# Mutating a nanobody against a Streptomyces STAS domain: what each change did at the interface

Target, a STAS domain-containing protein from Streptomyces (possibly one domain of it): MWSHAVTGTRLVITLHEDPGIARRAQLAQDISALVRSHRPESVLVVLEDAAESSAALSAVLRAQRDLGMPMTVRAASVAVRRMLEMNGNDDLIVQARTGAAEDSAFTTAV

Starting binder, a 113-residue nanobody (VHH): DVQLQASGGGSVQAGGSLRLSCVASQNIFRLQSMGWYRQVPGSQRERVALIAGDDTAYAGSVEGRFTISRDNAKNSIYLQMNNLKPEDSAVYYCRAKLGQNYWGQGTQVTVSS

Predicted complex (target, then binder):
């Protein structure tokens, strides 16, 4: 469902697929736990195309709010980015995922 | 506790440029984020630009015209504002986050037609 990599002090979490309503809460918990265990200076969440769903957005926003720290989210869809911007707090950074967007050099499947 | 001092506001004609500066009382590499906000009387304060680590974000209305930057050696962030429009007239505030939010005093920007 997701993978992660650490590059320097940055934690990169890549979401590969839609968790659906059933796994939305677990995904939020997994993101939060991963951030707390690595204690990174910055967090990047990359949404792959299949993960650009309302359930994934809800999980990411919940995790970001619970962590109380800045988080960057990359998504290709303009509509998804707008939804994140409208529903995120001041510490959410939304960026476009371009081209070979996830640049899998830092993404590993677990 | 973080103290912030903003400066660089003023009056310009539409199409003009201004550069805002914000100096923090402690090393900004320790801060979770810093940013610029603006407020017109009677309205909510809105985020204009945010910088966290190497990542930046901008309000849609200023993207392509404004640039936030950071200079760790001077404990400062900046907002370069180009192609200013009357709609950009507001009090601009610097904000920093370290656990909680800290706000600077505002600096007035006035853009006339």
């Amino acid at each position: 469902m997701w993978s992660h990599a650490v590059t320097g002090t940055r934690l990169v979490i890549t979401l590969h697929e839609d968790p659906g309503i059933a796994r939305r809460a677990q995904l939020a918990q997994d993101i939060s736990a991963l951030v707390r265990s690595h204690r990174p200076e910055s967090v990047l969440v990359v949404l792959e195309d299949a993960a650009e769903s309302s359930a994934a957005l809800s999980a990411v926003l919940r995790a970001q709010r619970d962590l109380g720290m800045p988080m960057t989210v990359r998504a290709a869809s303009v509509a998804v980015r707008r939804m994140l911007e409208m529903n995120g707090n001041d510490d959410l950074i939304v960026q476009a995922r371009t081209g070979a967007a996830e640049d899998s050099a830092f993404t590993t499947a677990v | 506790d973080v103290q912030l001092q903003a400066s660089g506001g003023g009056s310009v004609q539409a199409g003009g440029s201004l550069r805002l500066s914000c100096v923090a009382s402690q090393n900004i590499f320790r801060l979770q984020s810093m940013g610029w906000y603006r407020q017109v009387p009677g309205s909510q304060r809105e985020r204009v630009a945010l910088i966290a680590g190497d990542d930046t974000a901008y309000a849609g209305s200023v993207e392509g015209r404004f640039t936030i930057s950071r200079d760790n050696a001077k404990n400062s962030i900046y907002l370069q504002m180009n192609n200013l429009k009357p709609e950009d007239s507001a009090v601009y505030y610097c904000r920093a986050k370290l656990g909680q939010n800290y706000w600077g005093q505002g600096t007035q920007v006035t853009v006339s037609s």

Both chains are numbered sequentially as shown, so the nanobody positions are not Kabat or IMGT numbers. Everything here, structures and rankings alike, was computed; nobody measured any binding.

The site on the target mixed several kinds of surface. A loop carried two neighbouring acids, D90 and D91, and ran into a strand with L92 and I93. Nearby were P70, in another loop, and R10 and T72, both in strands.

The starting nanobody met the acids mostly with basic side chains. R95 and K97, both in CDR3, formed salt bridges with D91, while framework residue R47 hydrogen-bonded to the backbone of D90 and L92. Y37, also framework, hydrogen-bonded to D90. In CDR2, D55 paired with R10 and hydrogen-bonded to T72, L50 and A57 lay against I93, and A52 rested on P70. Q32 in CDR1 also covered P70.

Each variant below was compared with the parent, meaning the best design up to that point, and replaced it only if it ranked better.

## S33T/Y58A

This variant changed CDR1 and CDR2 together. In the parent, S33 only grazed P70 and D91, and Y58 had no lasting contact with the target.

The variant ranked far better and became the new parent. T33 now hydrogen-bonded to D91, and A58 lightly touched E85. R47 gave up its bonds to the backbone of D90 and L92 for one to the backbone of E85 plus a salt bridge with D90. The backbone of T56 gained a hydrogen bond to Q95, while A57 kept only light contact with I93 and V94. The new polar contacts probably helped, but the two mutations were never separated, so neither can claim the gain.

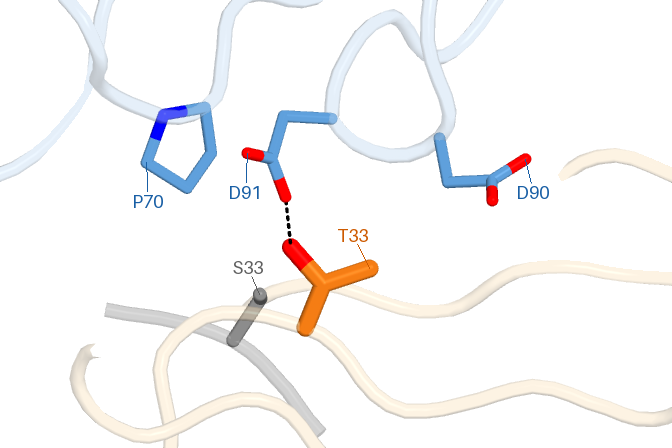
S33T near target residues P70, D90 and D91, with the old side chain in gray, the new one in orange and the target in blue. Throughout, dashed lines are the polar contacts of just the one model drawn; a bond that most other predictions lack is treated as absent in the text.

## T33K/R95K

Both mutations put lysine close to the acidic loop. T33 hydrogen-bonded to D91. R95 formed a salt bridge with D91, and its side chain also bonded to the backbone of D90 and lay against that residue.

The pair was predicted to be severely damaging, and the parent stayed. Neither lysine could be placed reliably in the model. Positive charge near D90 and D91 was evidently not enough by itself. Lysine has fewer hydrogen-bonding groups than arginine, which may have mattered at 95, but the share of each mutation is unknown.

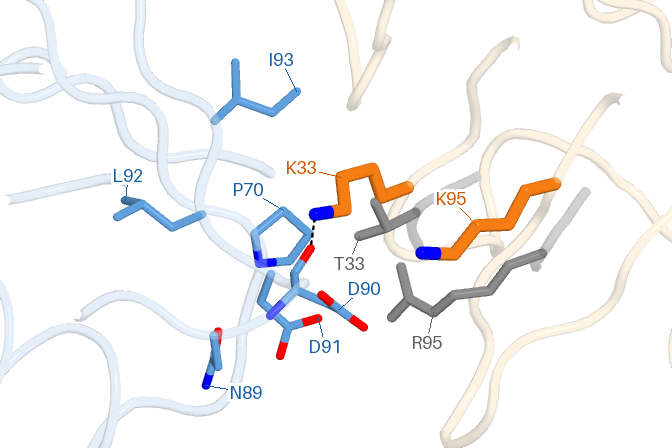
T33K and R95K beside target residues P70, N89, D90, D91, L92 and I93.

## D55L

D55, in CDR2, was the binder's acid facing a basic patch: it formed a salt bridge with R10, hydrogen-bonded to T72, and lay against T72 and I93. The mutation replaced it with a greasy side chain of similar length.

This variant ranked far worse, so D55 was kept. The model gave no trustworthy position for L55. The likely reason is simple: leucine has neither the charge to pair with R10 nor a polar group to offer T72.

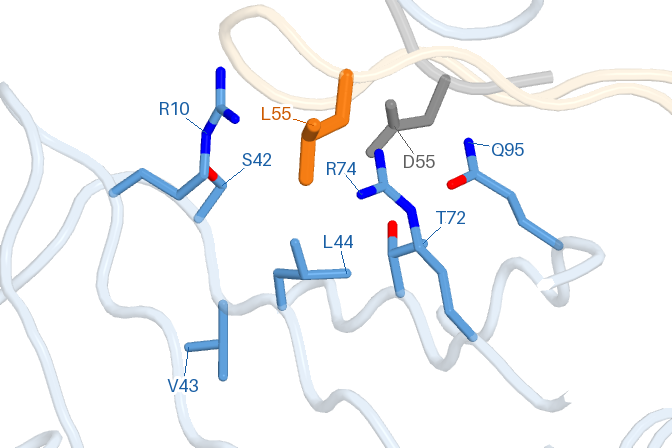
D55L with target residues R10, S42, V43, L44, T72, R74 and Q95.

## A57D

A57 sat two positions further along CDR2, where it just brushed I93 and V94. The mutation introduced a charged side chain beside those two hydrophobic residues, with R81 within reach.

The variant ranked worse, though not drastically, and the parent remained in place. D57 did find partners: a salt bridge with R81, a hydrogen bond to the backbone of V94, and contact with I93. However, the whole pose shifted, and R47 lost its hydrogen bond to the backbone of E85. The new contacts may have cost more in rearrangement than they returned.

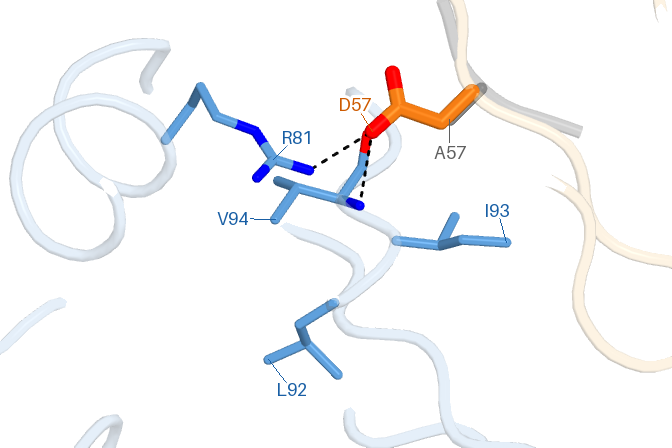
A57D with target residues R81, L92, I93 and V94.

## Q32Y/A57F

Here two aromatic rings came in at once. Q32 lay against P70, and A57 had its light contact with I93 and V94.

The combination was predicted to be strongly harmful and was not carried forward. Neither new side chain had a dependable position in the model. Crowding by the large ring at 57 is a plausible cause, but the pair doesn't show how much either mutation contributed.

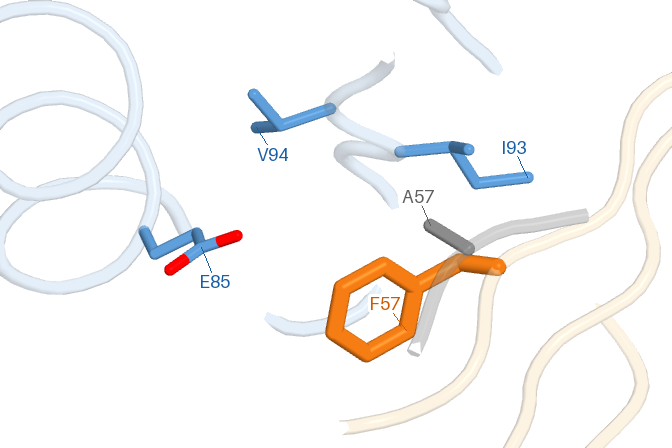
A57F near target residues E85, I93 and V94.

## D55P

Position 55 was tested again, this time with proline. The parent's D55 still held its salt bridge with R10 and its hydrogen bond to T72, and touched T72 and I93.

Proline ranked far worse, and the parent was unchanged. P55 had no reliable placement. Like leucine, it carries no charge for R10 and no polar side-chain group for T72, which probably accounts for much of the loss.

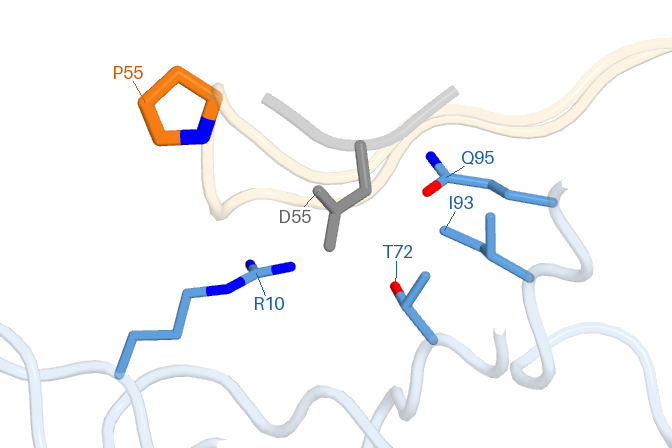
D55P, with the variant laid onto the earlier design's pose, near target residues R10, T72, I93 and Q95.

## A57L

This mutation put a larger hydrophobic side chain at 57, where alanine lightly touched I93 and V94. On paper, leucine suits such neighbours.

The model predicted it to be severely damaging, and A57 stayed. L57 could not be positioned with confidence. Matching polarity was apparently not the issue; the extra size probably was.

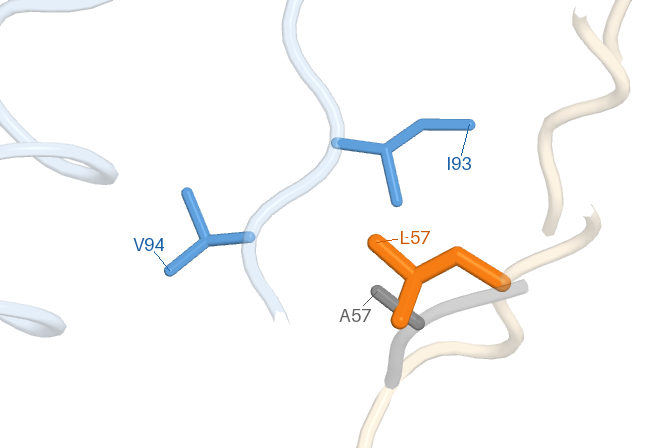
A57L beside target residues I93 and V94.

## A57V

Valine is a smaller step up from alanine than leucine is, and just as hydrophobic in character. The starting point was the same light contact with I93 and V94.

The variant ranked far worse, leaving the parent as it was. This time the new side chain was seen clearly, resting against I93. So a firmer hydrophobic contact came with a much poorer ranking. The contacts alone don't explain that, though it fits the idea that there was little room for bulk here.

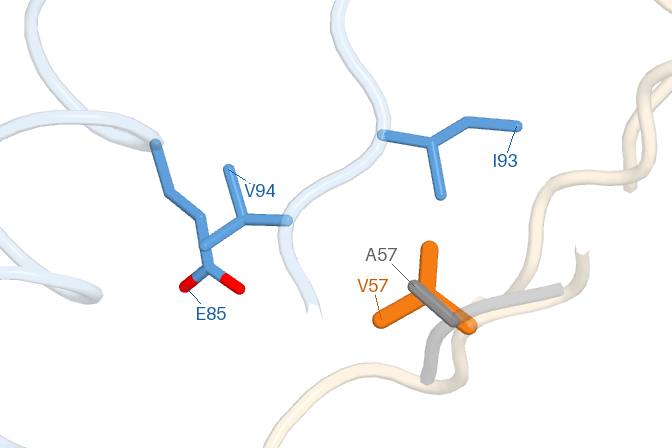
A57V near target residues E85, I93 and V94.

## R95E

This mutation reversed the charge at a CDR3 position facing the acidic loop. R95 formed a salt bridge with D91, hydrogen-bonded to the backbone of D90, and lay against D90.

Reversing the charge was predicted to be strongly harmful, and R95 was retained. E95 had no confident position. An acid facing D90 and D91 would be expected to repel them, and the salt bridge could not form.

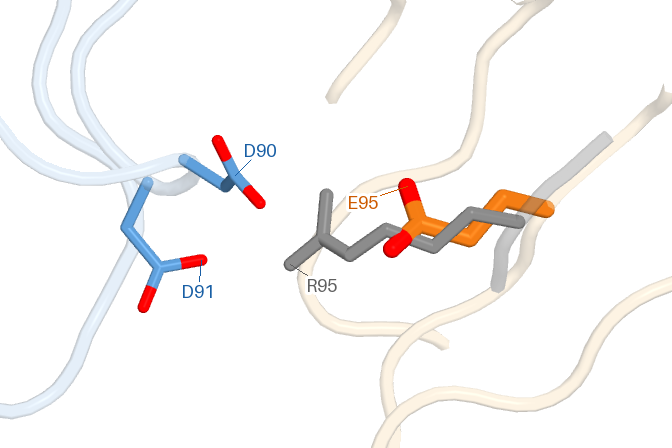
R95E facing target residues D90 and D91.

## A52G

A52 in CDR2 made slight contact with P70 and I93. Glycine removes its only side-chain carbon.

The variant ranked worse, a plain loss rather than a large one, and A52 stayed. G52 still grazed I93 but no longer reached P70, although T33 moved into contact with P70. Losing a small nonpolar contact may explain the drop, with T33 not fully making up for it.

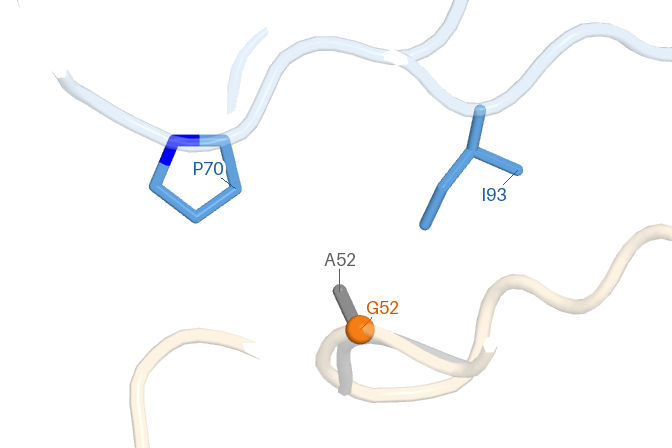
A52G near target residues P70 and I93.

## A57G

The same one-carbon trim was made at 57, where alanine had its light contact with I93 and V94.

This variant ranked better and became the new parent. G57 touched I93 and V94 as lightly as alanine had, and the backbone of G60 gained a hydrogen bond to E85. The smaller residue may have let this stretch sit more comfortably against the target, in line with the poor results for larger side chains at 57.

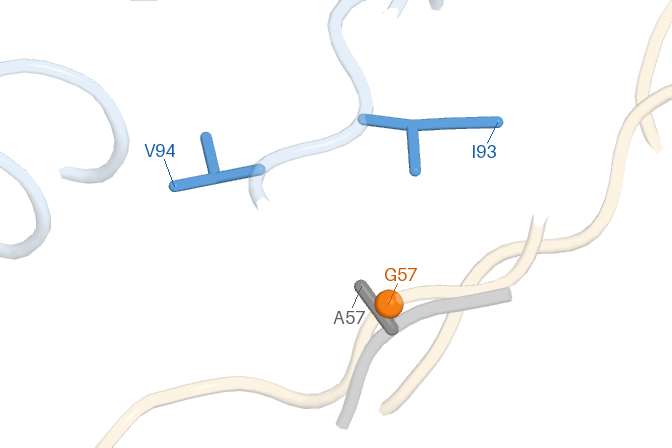
A57G beside target residues I93 and V94.

## L31F/K97W

One mutation enlarged a CDR1 residue, L31, that had no steady contact with the target. The other replaced K97 in CDR3, which lay against D91 and formed a salt bridge with it, by tryptophan.

Together they ranked far worse, and neither was kept. Both aromatic side chains lacked a reliable position. Tryptophan has no positive charge to offer D91, a likely part of the problem, but the effect of L31F was not isolated.

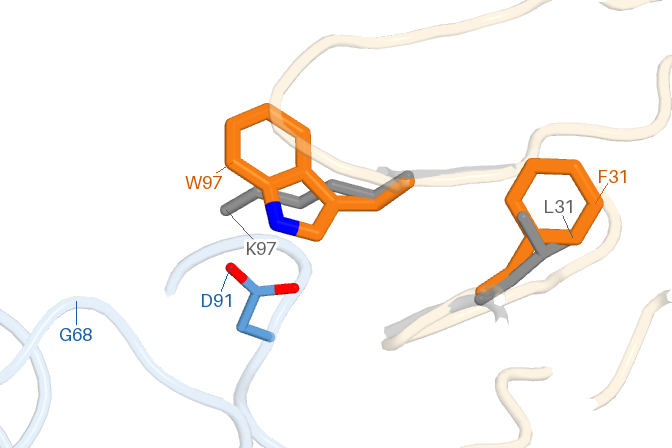
K97W and L31F, with the variant laid onto the earlier design's pose, near target residues G68 and D91.

## Q32E

Q32 in CDR1 rested against P70. Glutamate has nearly the same size and shape as glutamine but adds a negative charge.

The variant ranked better, and E32 entered the parent. Its contacts would not have suggested this: E32 touched P70 more lightly than Q32 had, and R95 lost its salt bridge with D91 while keeping its contacts with D90. Nothing in the modelled interface accounts for the gain.

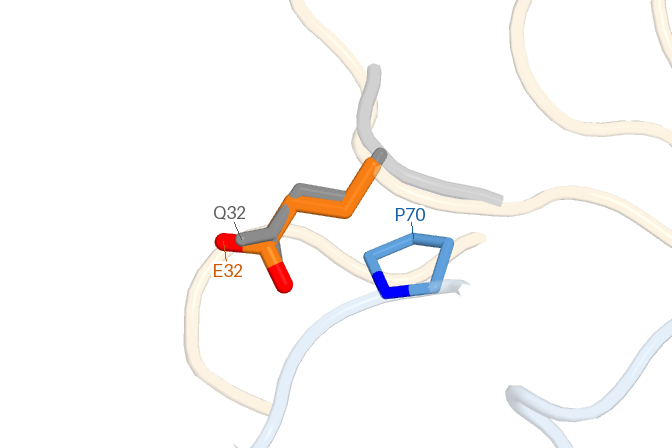
Q32E near target residue P70.

## D55I

Isoleucine was another hydrophobic replacement for D55, which in this parent still paired with R10, hydrogen-bonded to T72 and lay against T72.

It was predicted to be severely damaging, and D55 stayed. I55 could not be placed with confidence. As with leucine and proline, the charge for R10 and the polar group for T72 were both gone, which is the simplest explanation.

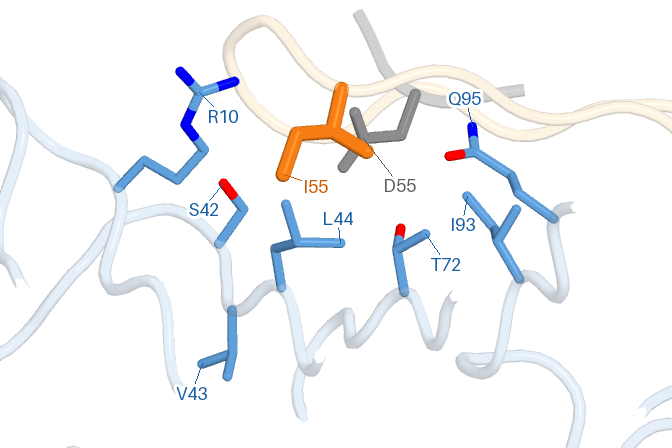
D55I with target residues R10, S42, V43, L44, T72, I93 and Q95.

## T56V/G57A

T56 used its backbone, not its side chain, to hydrogen-bond to Q95. G57 lightly touched I93 and V94, and the second mutation returned it to alanine.

The variant ranked far worse and was dropped. V56 kept the backbone bond to Q95, and A57 touched the same two residues as glycine. The losses were elsewhere: the backbone bond from G60 to E85 and a salt bridge between the binder's E63 and the target's R81. Those losses fit the poor ranking, but the blame can't be divided between the two mutations.

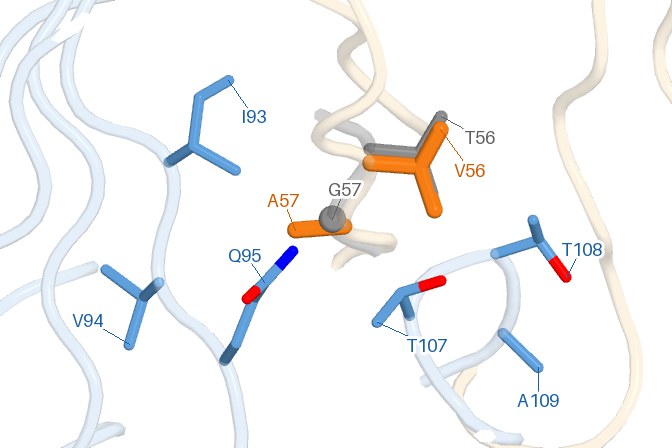
T56V and G57A with target residues I93, V94, Q95, T107, T108 and A109.

## L50F

L50, at the start of CDR2, lay against D90 and I93. Phenylalanine is also hydrophobic, but larger and aromatic.

The swap ranked far worse, so L50 remained. No dependable position emerged for F50. Since the hydrophobic character was preserved, the ring's size or shape is the likelier obstacle.

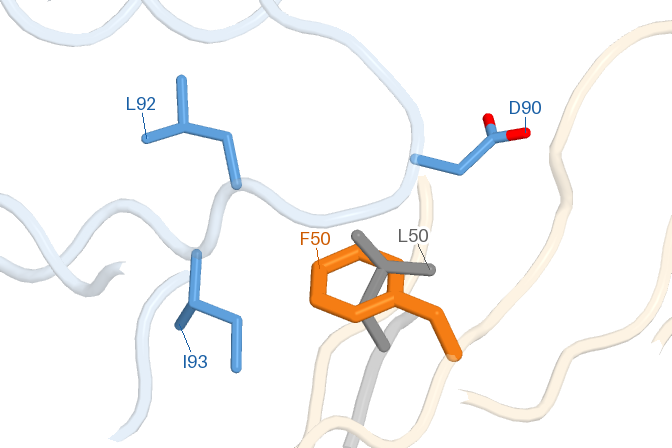
L50F near target residues D90, L92 and I93.

## T56L/G57R

Both neighbours grew in this variant. T56 had its backbone bond to Q95, and G57 had its slight contact with I93 and V94.

The pair was predicted to be strongly harmful, and the parent held. Neither L56 nor R57 had a trustworthy position. A long, charged arginine in place of glycine beside I93 and V94 is a reasonable suspect, but T56L may have contributed too.

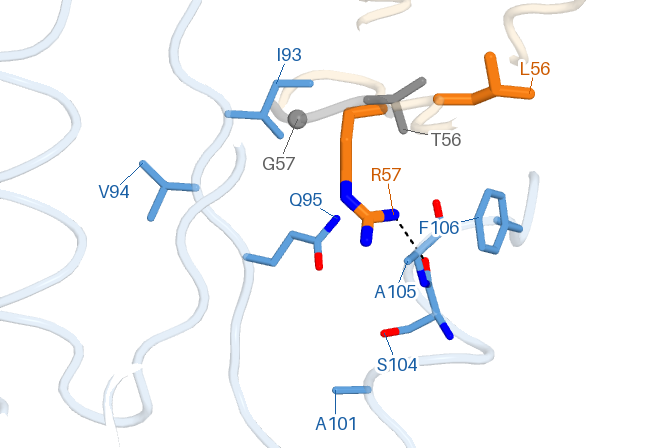
G57R and T56L with target residues I93, V94, Q95, A101, S104, A105 and F106.

## T56S/A59Y

T56S was a conservative change at the residue whose backbone bonded to Q95. A59Y put a large aromatic residue where alanine only grazed E85.

This variant ranked far worse and was not adopted. The pose shifted. S56 had no steady contact, and Y59 touched E85 no more firmly than alanine had. T33 lost its bond to D91, A52 its contact with P70, and D55 its salt bridge with R10. Tyrosine's bulk may have forced the shift, but the pair leaves that unproven.

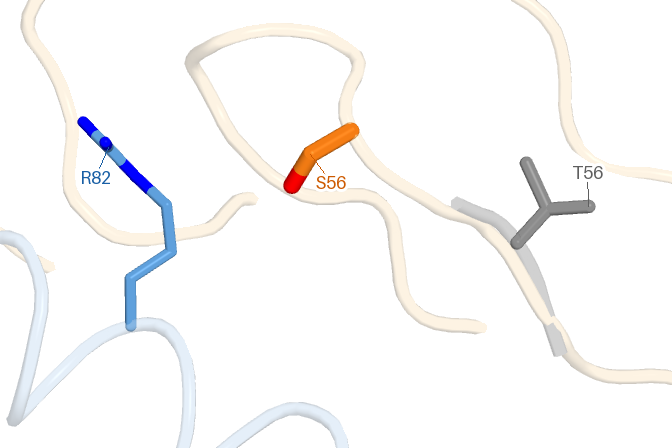
T56S near target residue R82, with the old binder laid onto the new pose.

## T33D/L50E

Both mutations added an acid close to the target's own acids. T33 hydrogen-bonded to D91, and L50 lay against D90 and I93.

The double mutant was predicted to be severely damaging, and the parent stood. Neither acid had a confident placement. Repulsion from D90 and D91 is the likely reason, though the two effects can't be separated.

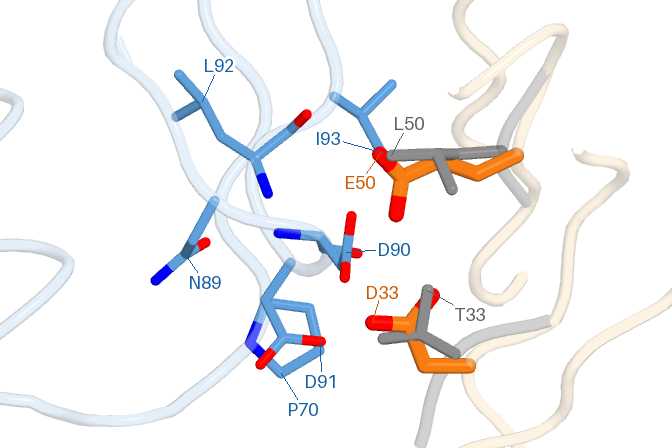
T33D and L50E, with the variant laid onto the earlier design's pose, near target residues P70, N89, D90, D91, L92 and I93.

## The best design

The best design carried S33T, Y58A, A57G and Q32E, and ranked far better than the starting nanobody: DVQLQASGGGSVQAGGSLRLSCVASQNIFRLETMGWYRQVPGSQRERVALIAGDDTGAAGSVEGRFTISRDNAKNSIYLQMNNLKPEDSAVYYCRAKLGQNYWGQGTQVTVSS

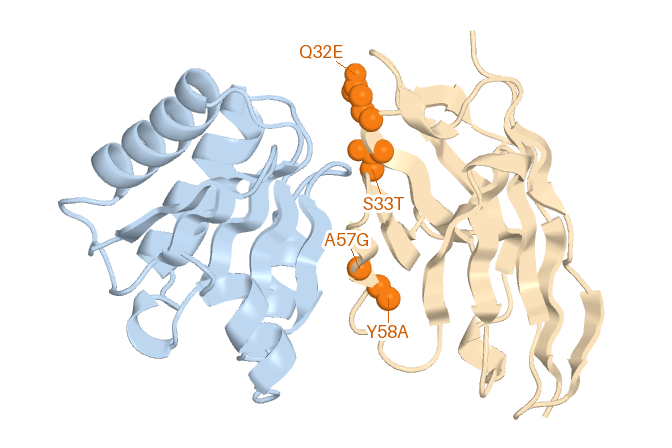
The whole final complex, with the target in pale blue, the binder in pale orange, and the side chains that differ from the start as orange spheres.

## What this target wants from a binder

The predictions favor positive charge facing D90 and D91. R47, R95 and K97 supplied it in the final model, with Y37 and T33 adding hydrogen bonds. At 95, glutamate was strongly disfavored; lysine also failed, but only alongside T33K. At 97, the one replacement, tryptophan, came paired with L31F. Threonine at 33 was part of a large gain shared with Y58A, so its own value is likely but unproven.

On the other side of the site, R10 and T72 call for an acid. D55 met both, and leucine, proline and isoleucine each ranked far worse in its place. This was the most consistent lesson of the series.

Around I93 and V94, the predictions favor very little side chain at 57. Glycine beat alanine, while aspartate, valine and leucine all lost to alanine when tested alone. Small does not mean empty everywhere, though: at 52, alanine beat glycine, and at 50, leucine beat phenylalanine.

The backbone contacts from T56 to Q95 and from G60 to E85, along with the E63 salt bridge to R81, also look worth protecting. Every variant that changed 56 ranked far worse, but always with a second mutation.

What to avoid, then, is added acid beside D90 and D91, loss of the acid at 55, and bulk at 57. Q32E is a caution against applying the first rule too broadly: it added an acid in CDR1 and still ranked better, for reasons the contacts don't show.